A nanobody against endoribonuclease YbeY

The target was endoribonuclease YbeY from the Patescibacteria group: MITVLVRTESHFPVGRNKIQKAVVDALSDTVKRDTEVSVSIVGDRQMKQLNKQYRDKDYATDVLSFGLNDPTHDGTPFVESPDGVLRLGDIVVSYPQAVEEAAAENKMVDDQIVFLVLHGLNHLLGIHHPE

The starting nanobody, numbered sequentially like the target rather than by an antibody scheme, was: QVQLQESGGGLVQAGGSLRLSCTTSGRTSRILVISWFRQAPGEEREFVGAISLITGVTYYADSVKGRFTISRDNAKNTFYLQMNSLKTEDTAVYYCAAVVQRPGDDPGQTTYWGQGTQVTVSS

Modelled complex:
């Protein structure tokens, strides 16, 4: 079972089901166990703060990802769920950046959000995604 | 670079309680997760619990669920493992670990480990 937790700042209209379906479809051939990933849709103030804190860049960007089960050092998972669920981590998307990019490319905002979410997901998976 | 120091281990009777501390120092602003692990002699290292610094959510192994609690102090540089209703099978060296986001445009992660603190639960 793949669970996608979508959180938004209260005023951003997002297609939650569209985001969830896209992530489920992207993971269905990759993961072999119950898996959870979190998606947060935020404003540029919060995105700038995260980008400065974790990337040392003092500007908002369109997407960031933060992995929880990345065995980069010794191969051991860092978070082990008591319910047997693999928690991949957090994907954070700037709604204002998505709007600006969607307008520049003549796309719907929800399509651009899905694109950014999937880009962040590939980063969480280490981009050696077989698909 | 991040350094971690555990403290608070010791000898305790079964059914008792202990609180372990993990004090972080150095470049702590990029910590993503603080985890607790334990290792008994001759066994593999076992996950105990973790806290995400992005979301604040805590996670626990089934063997300690309901007995152990992870918390963070107001200064955000010390993390606690409160261990209640201790059993002899909880005897182990307890380690804290920090998953730290490396700097750069497409950074990886580095895990730093503490030296461990011994917990001994007598019957």
């Amino acid at each position: 079972m793949i669970t996608v937790l979508v959180r938004t700042e209260s005023h951003f209209p997002v297609g939650r089901n569209k985001i969830q379906k896209a992530v489920v479809d992207a993971l269905s051939d990759t993961v072999k166990r119950d898996t959870e990933v979190s998606v947060s849709i935020v404003g540029d103030r919060q995105m700038k703060q995260l980008n400065k804190q974790y990337r040392d860049k003092d500007y908002a960007t369109d997407v960031l990802s933060f992995g929880l089960n990345d065995p980069t050092h010794d191969g051991t998972p860092f978070v082990e769920s008591p319910d047997g669920v693999l928690r991949l981590g957090d994907i954070v998307v700037s709604y204002p950046q998505a709007v600006e990019e969607a307008a520049a490319e003549n796309k719907m905002v929800d399509d651009q959000i899905v694109f950014l979410v999937l880009h962040g997901l590939n980063h969480l998976l280490g981009i050696h995604h077989p698909e | 670079q991040v350094q971690l120091q555990e403290s608070g281990g010791g000898l305790v009777q079964a059914g008792g309680s202990l609180r372990l501390s993990c004090t972080t120092s150095g470049r702590t602003s990029r910590i993503l997760v603080i985890s607790w692990f334990r290792q008994a002699p001759g066994e593999e290292r076992e996950f105990v619990g973790a806290i995400s610094l992005i979301t604040g959510v805590t996670y626990y192994a089934d063997s300690v669920k309901g007995r152990f609690t992870i918390s963070r102090d107001n200064a955000k540089n010390t993390f606690y493992l409160q261990m209640n209703s201790l059993k002899t099978e909880d005897t182990a060296v307890y380690y804290c670990a920090a998953v730290v986001q490396r700097p750069g445009d497409d950074p990886g992660q580095t895990t730093y480990w503490g030296q461990g603190t011994q917990v001994t639960v007598s019957s």

All structures and outcomes described here were computed predictions, and none was tested by experiment.

The first trial was R30->N/Y59->Q, in CDR1 and CDR2: a predicted impairment. Neither the variant nor the starting design could be placed reliably on the target, so no contacts explained the result. The start remained the baseline, the best design so far and the parent of the next variant.

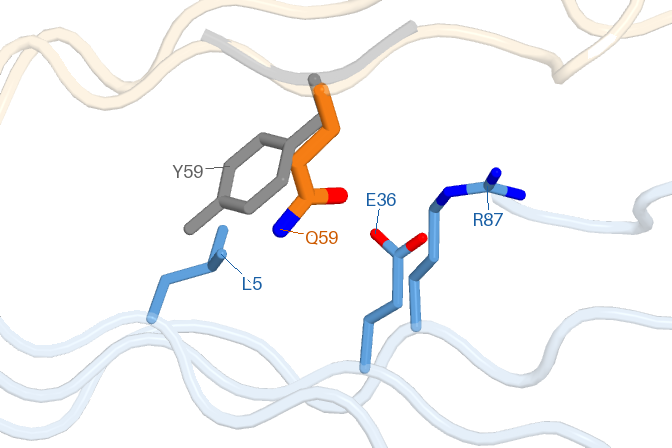
Y59->Q near target L5, E36 and R87, with the old binder laid onto the new pose, the old side chain gray, the new one orange and target residues blue. Dashes in these pictures mark polar contacts in a single prediction; only those that persist from model to model count as bonds in the text.

With I31->P/T55->I, affinity was predicted to decrease. Proline restricts the backbone, and isoleucine replaces threonine's hydroxyl with hydrocarbon, but without a dependable pose neither change could be tied to the loss.

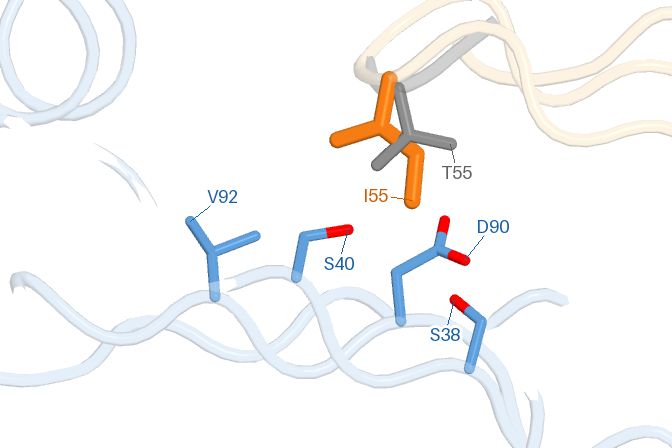
T55->I near target S38, S40, D90 and V92, with the old binder laid onto the new pose.

T55->D/P107->S made for a worse predicted binder. The pair put a negative charge in CDR2 and a small, more flexible residue in CDR3, and the binding mode stayed uncertain.

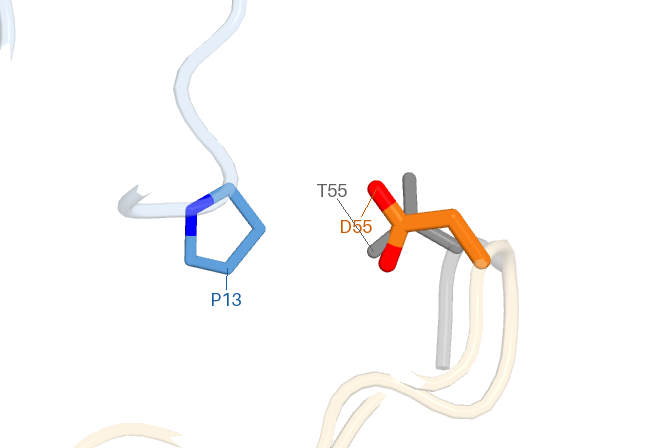
T55->D near target P13, with the old binder superimposed on the new pose.

Next came R30->Y/T55->I: a computed impairment. Again there was no trustworthy interface to interpret. Both variants containing I55 had fared worse, although each carried a second edit.

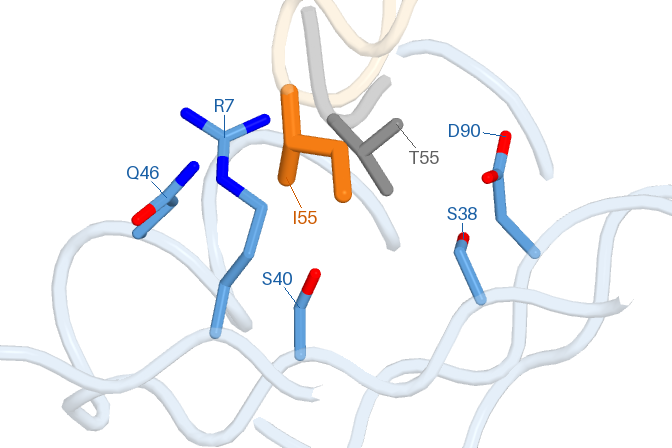
T55->I near target R7, S38, S40 and D90, with the old binder laid onto the new pose.

With P107->Y, affinity was expected to increase. The nanobody now took up a well-defined position, with Y107 of CDR3 resting against I127 in a target helix. The gain belonged to this single edit, plausibly because the broad ring reached a hydrophobic surface that compact proline could not. The variant became the baseline.

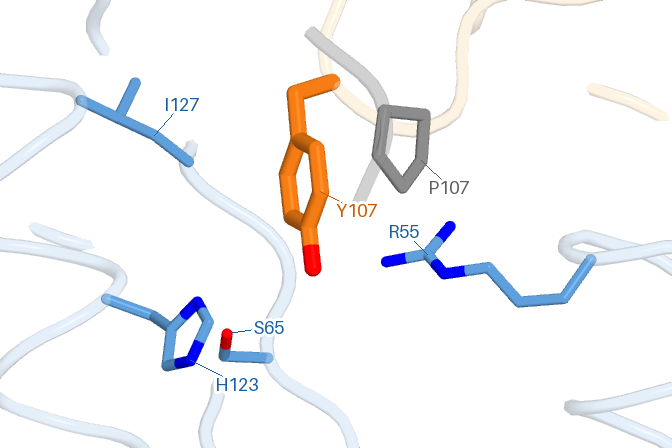
P107->Y with target R55, S65, H123 and I127.

T55->K made for a weaker modelled binder. In CDR2, T55 had lain against target D90 and hydrogen-bonded through its backbone to target R7, both strand residues. Lysine kept these contacts, touched target S38 and formed a salt bridge with D90. However, the pose shifted. Contacts appeared along target F78 to E80, while binder S52, I54 and Q101 lost their links to target D90, L50 and the Y54 backbone, respectively. Accommodating the long side chain seemed to cost more than the salt bridge returned.

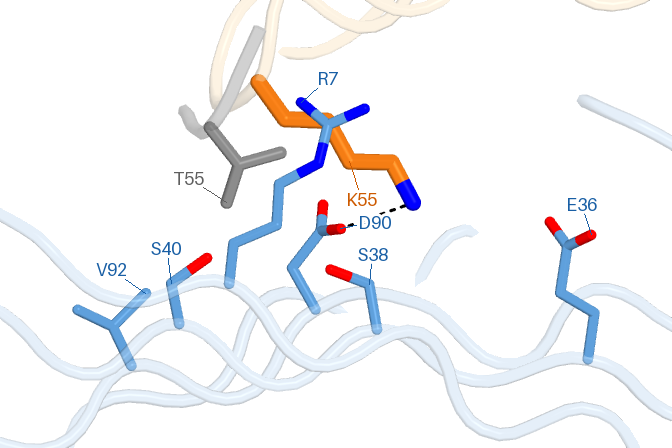
T55->K with target R7, E36, S38 and D90.

The following trial was Y59->K/T111->N: a predicted impairment. Binder Y59 had packed against target L5, E36 and R87, whereas T111 in CDR3 only grazed target D74. The variant no longer had a reliable pose. Loss of the well-seated ring was the likelier cause, though the edits were not separated.

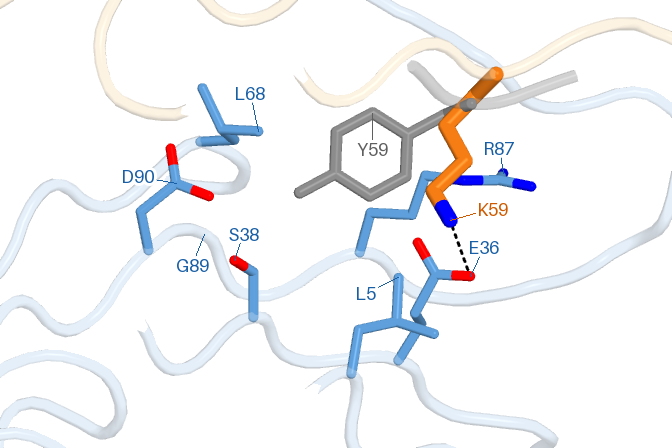
Y59->K with target L5, E36, L68 and R87.

With V33->S/T55->S, predicted affinity rose sharply. In CDR1, V33 had packed against target L68, which serine merely brushed. Binder S55 retained the backbone bond to target R7 and hydrogen-bonded to target D90, where threonine had only packed. Shedding the methyl group may have freed the hydroxyl to face the carboxylate, but neither edit could be credited alone. The gain came even though binder I54, V99 and Q101 lost contacts with target L50, F78 and the Y54 backbone, respectively. Both serines entered the baseline.

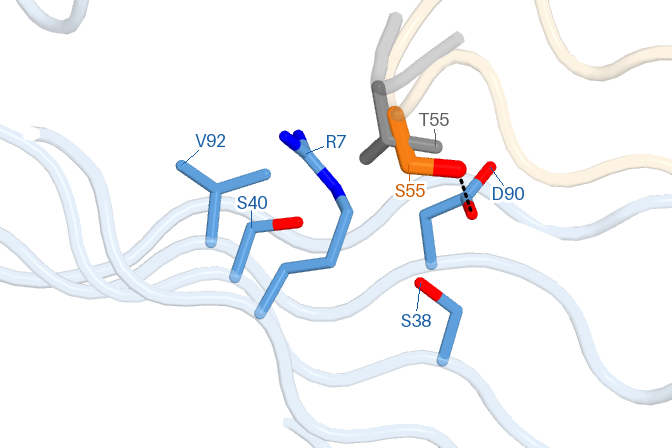
T55->S with target R7, S38, S40 and D90.

L32->S/D106->P made for a better predicted binder. L32 in CDR1 had touched target Y54 and F66, and serine kept only Y54. In CDR3, D106 gave up a salt bridge with target R55, and the backbone of P106 hydrogen-bonded to target H123 instead. The nanobody also shifted: its R30 bonded to the backbone of target Q53, its A50 met target L68, and its E46 replaced F47 against target P82, while its Y107 lost a hydrogen bond to H123. The benefit may have lain in this overall reseating. Both edits were carried into the baseline.

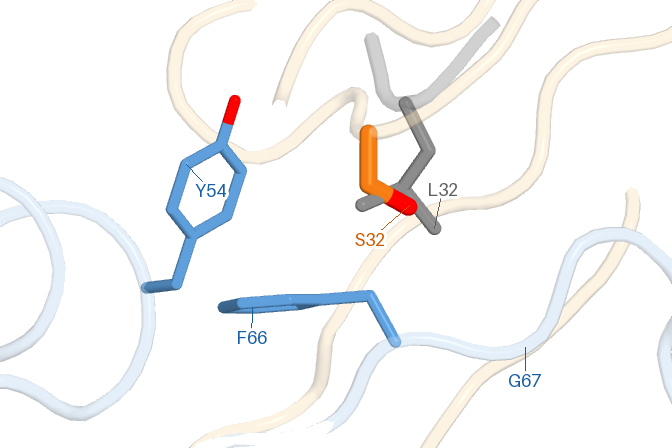
L32->S with target Y54, F66 and G67.

Then came S33->F/V57->Q: a predicted wash. Where binder S33 had scarcely reached target L68, phenylalanine lay across F66, G67, L68, G89 and D90. In CDR2, Q57 contacted target L5 as valine had. Nearby contacts were reshuffled, and the losses included the salt bridge from binder R30 to target D56 and the packing of binder S32 on target Y54. These may have offset the added burial, and the baseline was kept.

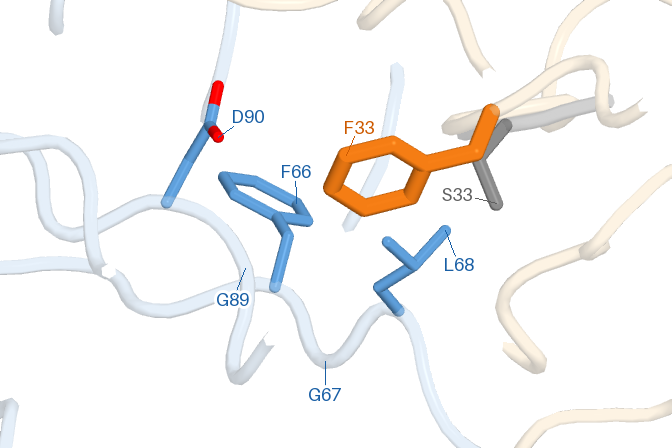
S33->F with target F66, G67, L68, G89 and D90.

With V57->I/P106->L, affinity was expected to stay about level. Isoleucine preserved the contact with target L5, while leucine lost the backbone bond to target H123 and only skimmed that residue. Binder R30 lost its salt bridge and A50 its packing on target L68. The contacts did not explain why these losses cost so little. Neither edit was retained.

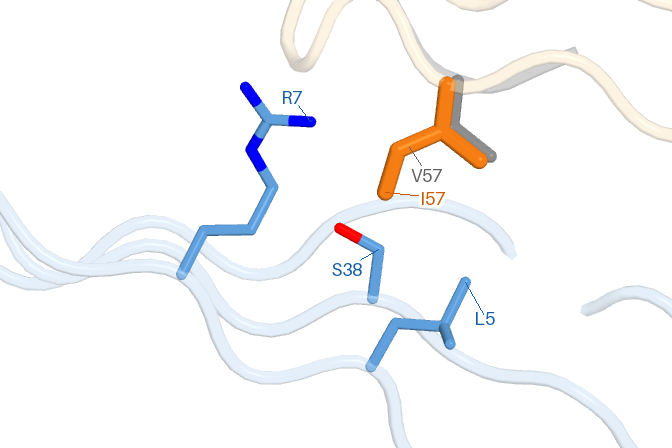
V57->I with target L5, R7 and S38.

I34->V made for an essentially unchanged binder in the predictions. Neither residue at this CDR1 position touched the target consistently. Binder R30 and P103 both lost contacts with target D56, suggesting that this loop residue contributed little. The baseline stood.

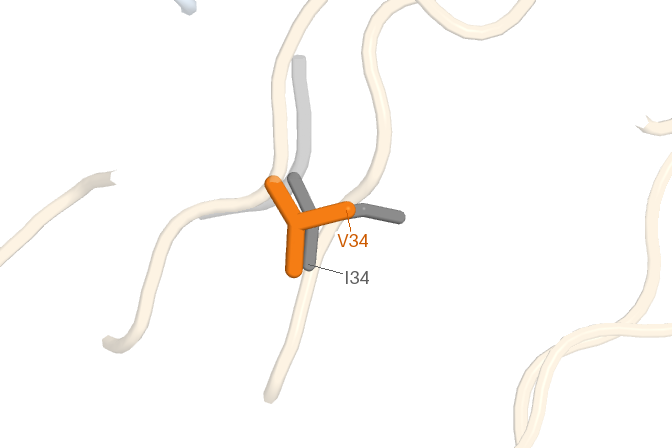
I34->V, with no target residue close enough to be drawn.

The next trial was S29->Q in CDR1: a computed wash. Both residues hydrogen-bonded to target Q53 through the binder backbone, which presumably left the side chain free to vary. Serine stayed in the baseline.

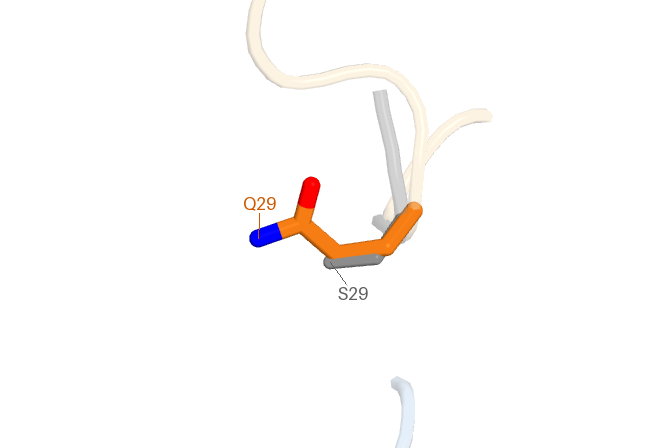
S29->Q, with no target residue near enough to be shown.

With L53->N/I54->L in CDR2, predicted affinity fell steeply. Binder position 53 made only glancing contact with target Y54 before and after. Binder I54 had fitted against target Y54, F66 and D90, and leucine kept the aromatic partners but lost D90. Farther along, binder V57 left target L5, and binder Y59 exchanged packing on target E36 for hydrogen bonds to S38 and D90. Altered branching at 54 or new polarity at 53 may have disturbed the whole loop. The pair was discarded.

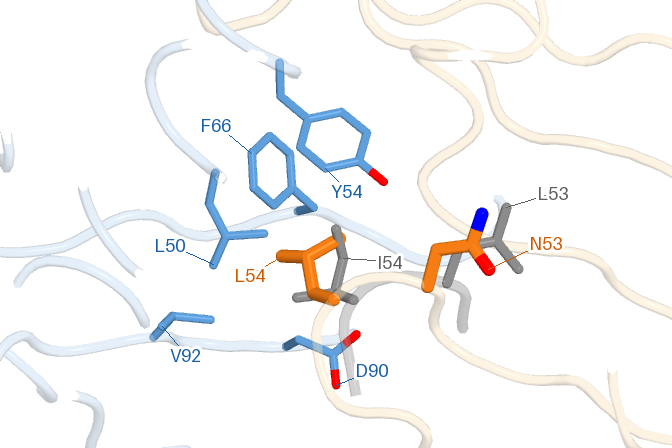
L53->N/I54->L with target L50, Y54, F66 and D90.

S55->R/Y107->R made for a worse modelled binder. Arginine at binder position 55 lost the hydrogen bonds to target R7 and D90 and brought its positive charge close to that of R7. Binder Y107 had covered target H123, G126 and I127, whereas R107 bonded to the G126 backbone and leaned on target P130. Binder V57 and P106 also lost contacts. Charge repulsion and lost aromatic packing were both plausible causes, and the baseline held.

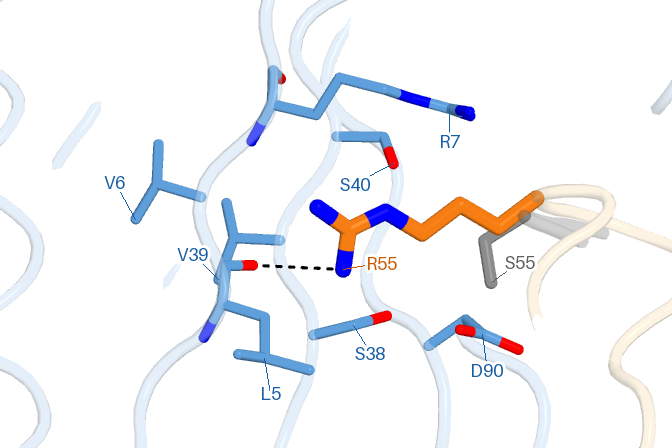
S55->R with target L5, R7, S38 and D90.

Y59->V/Y107->N followed: a predicted impairment. Binder Y59 had spanned target E36, L68 and R87, but valine reached only R87. N107 made no lasting target contact, and both the binder's R30 salt bridge and its P106 backbone bond disappeared. The shorter side chains apparently could not cover the surfaces that the rings had occupied.

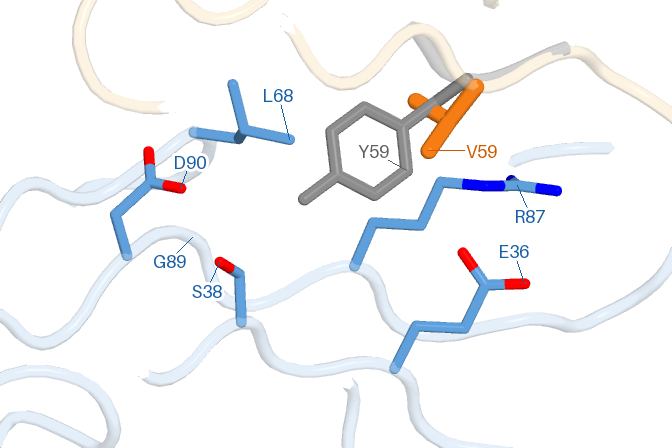
Y59->V with target E36, L68, R87 and D90.

The best design overall was the baseline set by the ninth trial, L32->S/V33->S/T55->S/D106->P/P107->Y, predicted to bind far better than the start: QVQLQESGGGLVQAGGSLRLSCTTSGRTSRISSISWFRQAPGEEREFVGAISLISGVTYYADSVKGRFTISRDNAKNTFYLQMNSLKTEDTAVYYCAAVVQRPGDPYGQTTYWGQGTQVTVSS

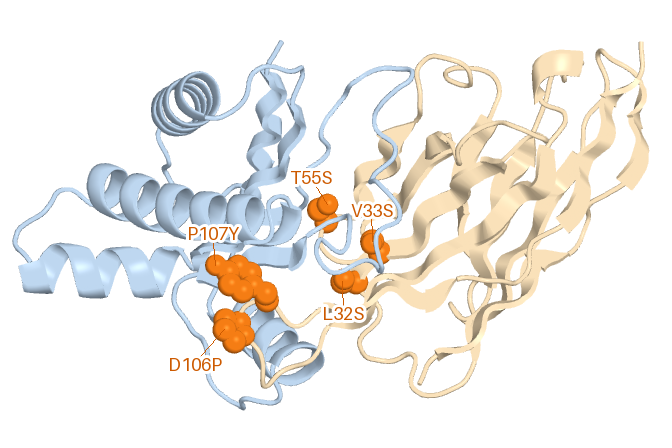
The whole final complex, with the target pale blue, the binder pale orange and side chains that differ from the start as orange spheres.

Taken together, the predictions favored an aromatic ring at binder position 107, laid against the target helix bearing H123, G126 and I127. Tyrosine there was the only gain traced to a single edit. In CDR2 they favored small hydroxyl residues, S52 and S55, bonded to target D90, with I54 against target Y54 and F66 and a tyrosine at 59 across target E36, L68 and R87. These preferences rested largely on paired edits, and S52 was never varied. Serines at binder 32 and 33 and proline at 106 accompanied gains, although 33 and 106, like 29, 34 and 57, tolerated other residues.

The predictions disfavored long, positively charged side chains at binder 55, beside target R7, as well as variants that removed the tyrosine at 59 or 107 or changed L53 and I54 to asparagine and leucine. They favored keeping CDR2 closely seated around target D90 over adding a salt bridge or extra packing at the expense of neighboring contacts.